# Mutating a nanobody against an AraC/XylS-type protein

The surface this nanobody covers is mostly helical, with aromatic side chains set among charged ones. It belongs to an HTH AraC/XylS-type domain-containing protein from Budvicia aquatica. All structures and binding effects here are computed, and none has been tested experimentally.

Target sequence: MLMICEHAITERDKNANVDDESIITIHTEIVSNLVGWINENLELPINISMIARKSGYSRWHFQRIFKHVTGQSLALYIRRQRLYKAAWELRHSRFNITDIAYKYQFDSQQSFWRAFRKEFSITPSMYRKIINYNKNS

Starting nanobody: QVKLQESGGGLVQPGESLTLSCAVSVRLSSLAFTGWYRQAPGKQREMVASIDNEGGTKYLDSVKGRFTVSRDNTKNTVKLQMNSLKPEDTAIYYCNAVRLSPGYAEDYWGQGTQVTVSS

Residues are numbered sequentially along each chain, without an antibody numbering scheme. Mutations are always in the binder, and each mutant is built on and compared with the current lead, initially the starting nanobody.

## D52R

Problem: Does D52R improve predicted affinity?

Solution: No, predicted affinity is poorer. In CDR2, D52 rests against the target's W88, whereas the mutant has no reliable pose. Arginine may be too long here, or its positive charge may be unwelcome near the target's K85.

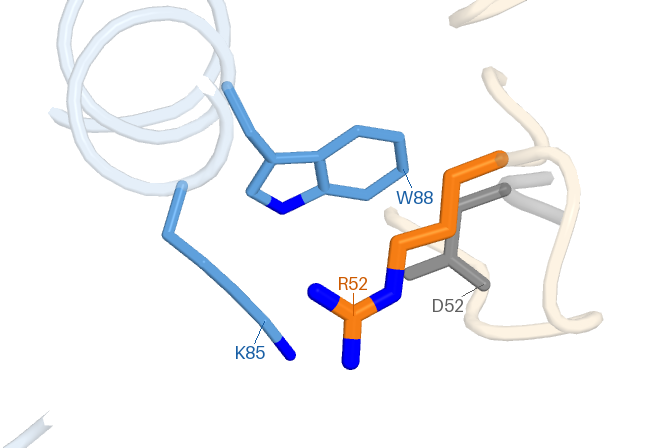
D52R with target K85 and W88, showing the old side chain in gray, the new in orange and target residues in blue. Here and below, any dashes link polar atoms that lie close in one sampled model; the description keeps to bonds found in a majority of the models.

## V98I

Problem: Is V98I expected to bind worse than the current lead?

Solution: Yes, it is worse. V98 in CDR3 only grazes the target's R91 and Y127, yet with isoleucine the complex cannot be modeled confidently. There may be little room for an extra carbon.

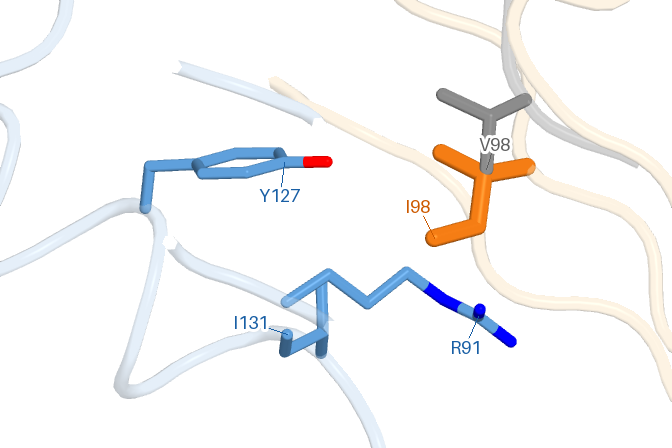
V98I with target R91, Y127 and I131.

## D107E

Problem: Is D107E likely to harm binding?

Solution: Yes, the predicted harm is large. D107 in CDR3 forms a salt bridge with the target's R91, while the mutant finds no convincing placement. Glutamate keeps the charge but reaches farther, suggesting that geometry matters.

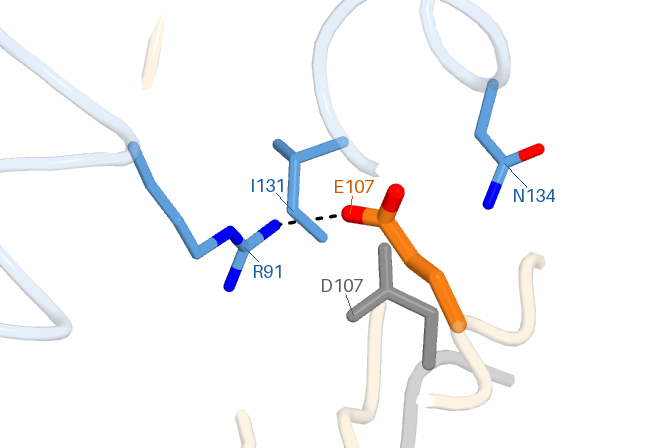
D107E with target R91, I131 and N134.

## S101T

Problem: Should we expect S101T to preserve binding or change it?

Solution: Predicted binding stays intact. S101 in CDR3 brushes the target's E119 and F120, and threonine adds only a glancing touch on Y84. The lead is unchanged.

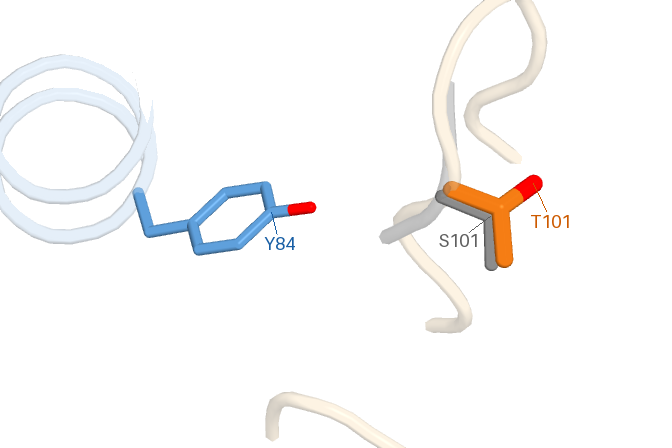
S101T with target Y84.

## D107P

Problem: Does D107P make the nanobody bind better in the model?

Solution: No, predicted binding is far worse. The mutant's pose is uncertain. Proline cannot replace aspartate's salt bridge to the target's R91, and its rigid ring may also distort CDR3.

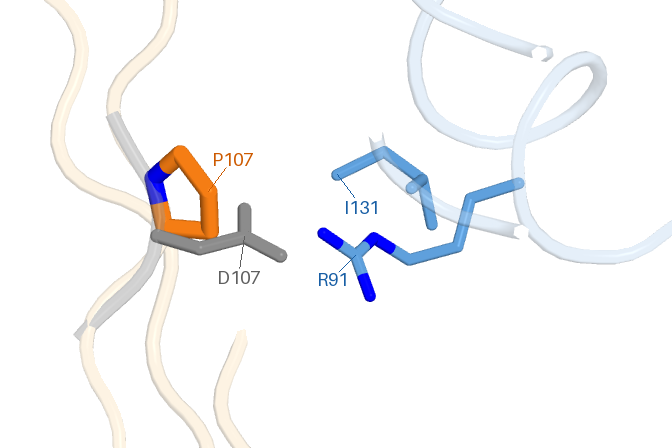
D107P laid onto the earlier design's pose, with target R91 and I131.

## Y104S

Problem: Does Y104S give better predicted affinity than the current lead has?

Solution: Yes, predicted affinity is better. Tyrosine and serine at this CDR3 position both just skim the target's E119 and F120, so contacts do not explain the gain. Shedding a bulky ring may help the loop settle. Y104S is carried forward.

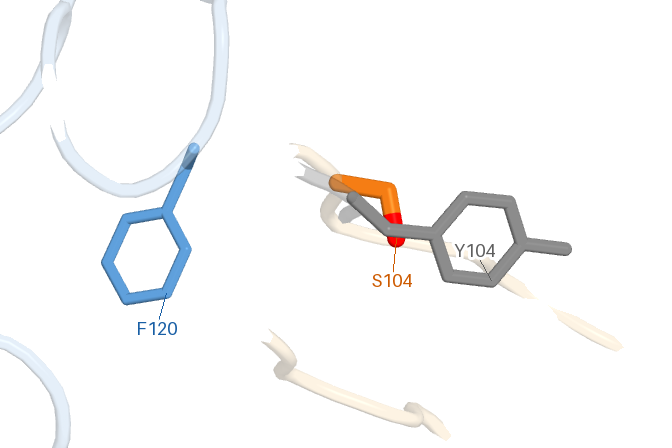
Y104S with target F120.

## F33W

Problem: Is F33W predicted to bind worse than the current lead?

Solution: No, it is far better. In the current lead, F33 of CDR1 lies against the target's A87, W88 and H92. Tryptophan keeps these contacts and also packs against R91, although the binder's N96 loses its hydrogen bond to that arginine. The broader ring probably fills this patch more completely. F33W joins Y104S in the lead.

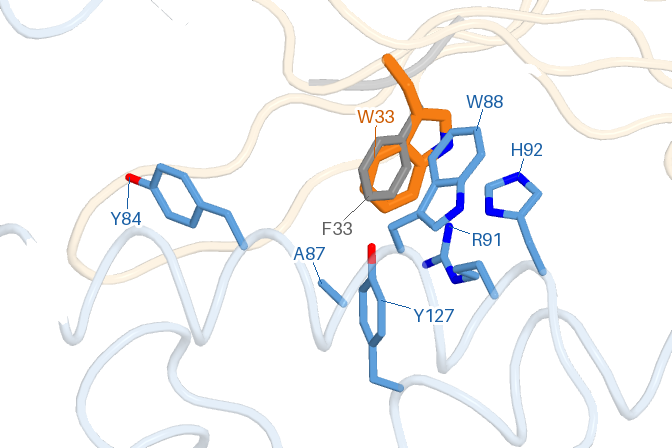
F33W with target Y84, A87, W88, R91, H92 and Y127.

## S101R

Problem: Is S101R likely to damage binding?

Solution: No, it is likely neutral. Serine and arginine both make only light contact with the target's Y84, E119 and F120, and no salt bridge appears. The lead keeps S101.

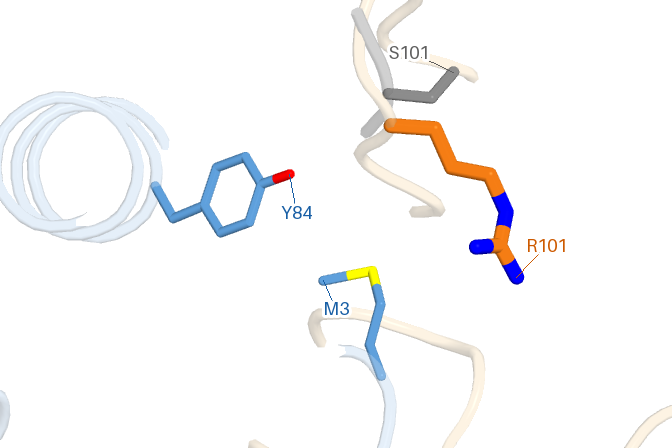
S101R with target M3 and Y84.

## S50N

Problem: Should S50N leave predicted binding intact, or change it?

Solution: It changes it, much for the worse. S50 in CDR2 nestles against the target's W88 and H92 and hydrogen-bonds to H92. Asparagine does the same, leaving the loss unexplained by contacts. Its larger side chain may strain the fit.

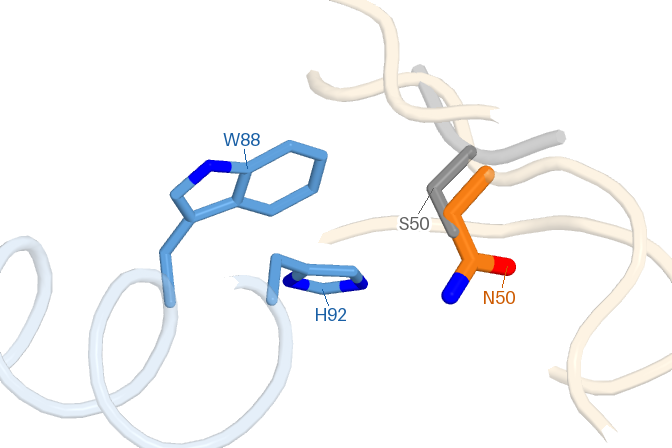
S50N with target W88 and H92.

## G103H

Problem: Does G103H raise predicted binding?

Solution: No, it stays about the same. The backbone of G103 in CDR3 hydrogen-bonds to the target's S121 and to the backbone of E119. Histidine preserves these bonds, which need no side chain from the binder. The lead keeps glycine.

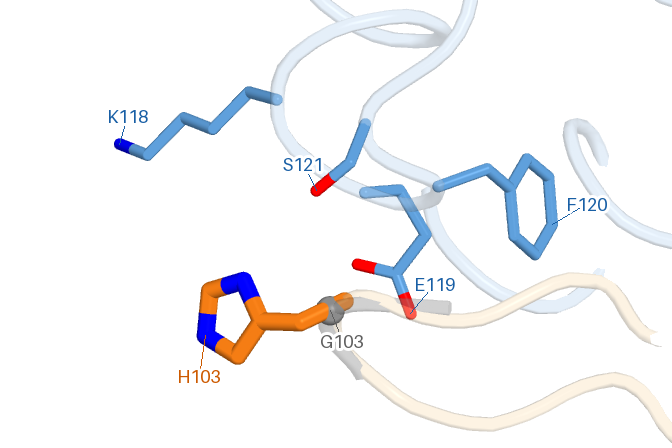
G103H with target K118, E119, F120 and S121.

## D107Y

Problem: Does D107Y improve on the current lead's predicted affinity?

Solution: No, predicted affinity is much poorer. Tyrosine removes the charge that pairs with the target's R91, and no dependable pose emerges. Together with the glutamate and proline mutants, this suggests a need for both aspartate's charge and its short reach.

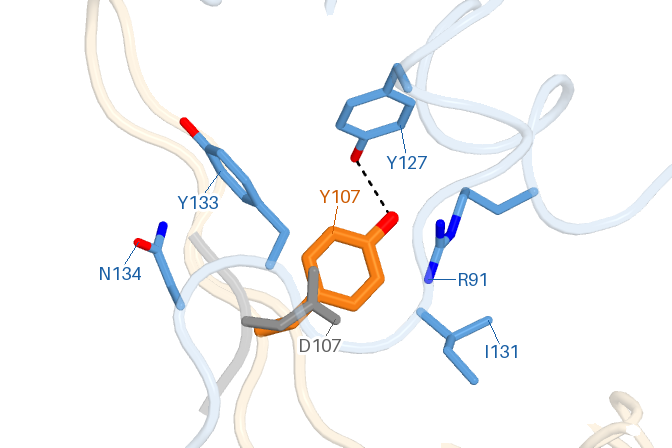
D107Y with target R91, Y127, I131, Y133 and N134.

## S29Y

Problem: Is S29Y a weaker binder in the model?

Solution: No, it is roughly equivalent. Neither serine nor tyrosine at this CDR1 position makes lasting contact with the target, so the ring seems to have little to offer. The lead keeps S29.

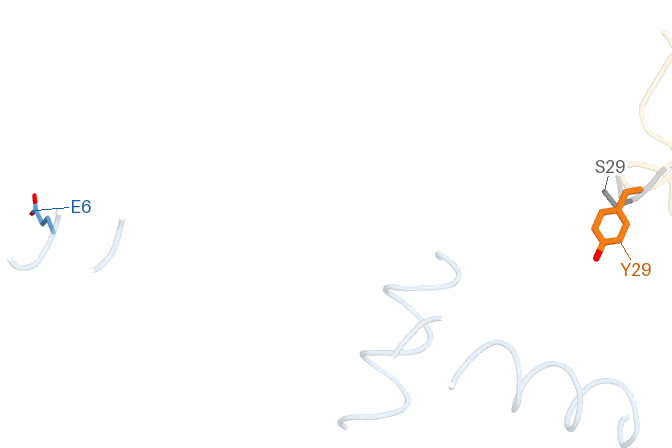
S29Y with target E6.

## S50D

Problem: Is S50D likely to hurt binding?

Solution: Yes, it is likely harmful, though less so than S50N. Aspartate retains serine's packing on the target's W88 and H92 and the hydrogen bond to H92. The binder's framework Y37 even gains a hydrogen bond to R91. Contacts again fail to explain the loss, but both replacements are larger than serine, hinting at limited space.

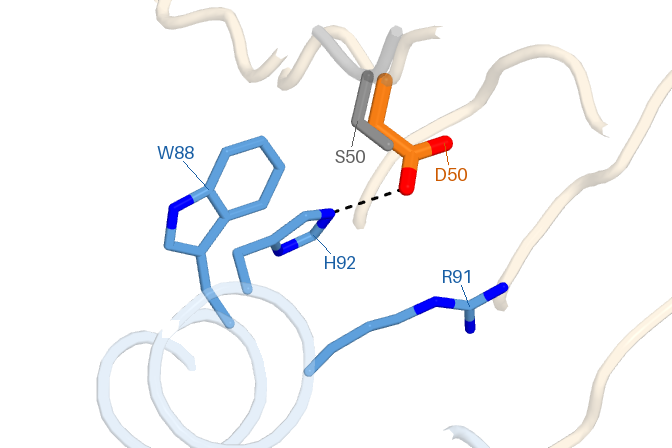
S50D with target W88, R91 and H92.

## K58S

Problem: Should we expect K58S to alter binding?

Solution: No, predicted binding is left intact. Like lysine, serine at this CDR2 position sits against the target's W88 and H92, so the length and charge appear dispensable. The lead keeps K58.

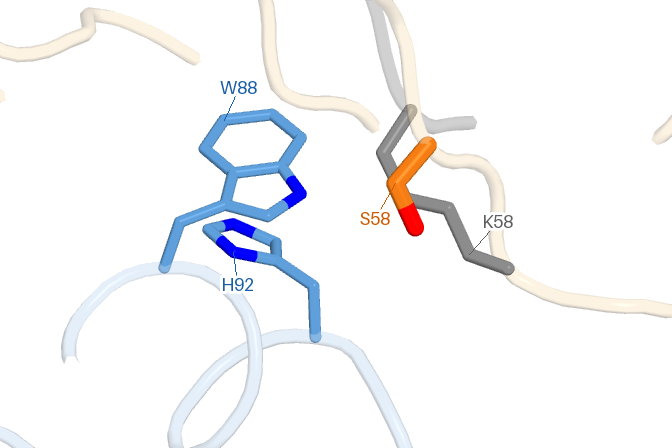
K58S with target W88 and H92.

## D52N

Problem: Does D52N make predicted binding stronger?

Solution: No, it stays about level. Asparagine packs against the target's W88 as aspartate does. The negative charge thus seems unnecessary, and arginine's earlier loss more likely reflects its bulk or positive charge. The lead keeps D52.

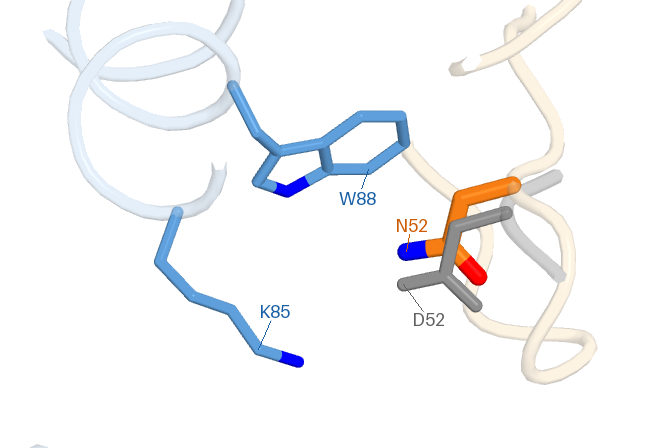
D52N with target K85 and W88.

## V98Y

Problem: Does V98Y give better predicted affinity than the current lead has?

Solution: No, predicted affinity is far poorer. Valine's light touch on the target's R91 and Y127 gives way to a complex with no trustworthy pose. Tyrosine is bulkier than isoleucine and costs more, consistent with a cramped site.

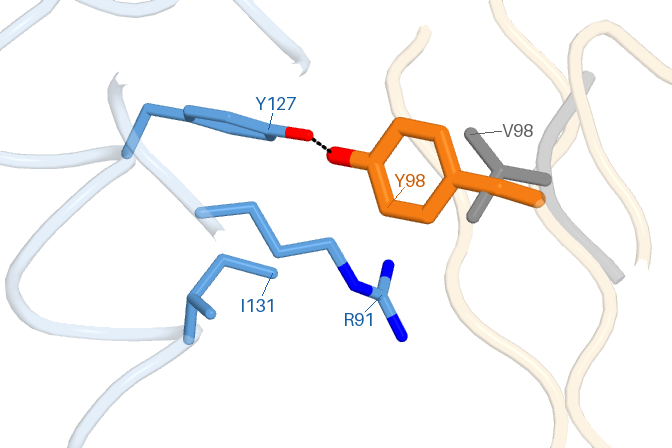
V98Y with target R91, Y127 and I131.

## The resulting design

The best design overall carries Y104S and F33W. It is predicted to bind far better than the starting nanobody, and its interface is modeled with confidence.

Final nanobody: QVKLQESGGGLVQPGESLTLSCAVSVRLSSLAWTGWYRQAPGKQREMVASIDNEGGTKYLDSVKGRFTVSRDNTKNTVKLQMNSLKPEDTAIYYCNAVRLSPGSAEDYWGQGTQVTVSS

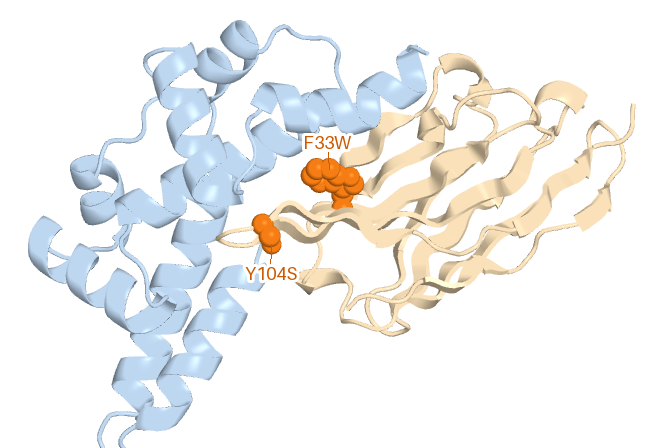
The final complex, with the target pale blue, the binder pale orange and side chains that differ from the start as orange spheres.

## What this target wants from a binder

The predictions favor a broad aromatic ring at binder position 33, with tryptophan covering the target's A87, W88, R91 and H92. They also favor aspartate at 107 to pair with the target's R91, serine at 50 to hydrogen-bond to H92, a compact valine at 98, and serine over tyrosine at 104.

Other contacts complete the modeled interface, although no mutant tests them. The binder's E54 forms a salt bridge with the target's K85, while Y37 packs on I131, M47 on H92, L100 on Y84 and F120, P102 on R80, and A105 on F120 and Y127.

Binder position 103 holds the target's E119 and S121 through its backbone and accepts glycine or histidine. Positions 29, 58 and 101 tolerate the substitutions tried, and 52 accepts aspartate or asparagine. The predictions argue against arginine at 52, enlarging 50 or 98, and replacing D107, even with glutamate.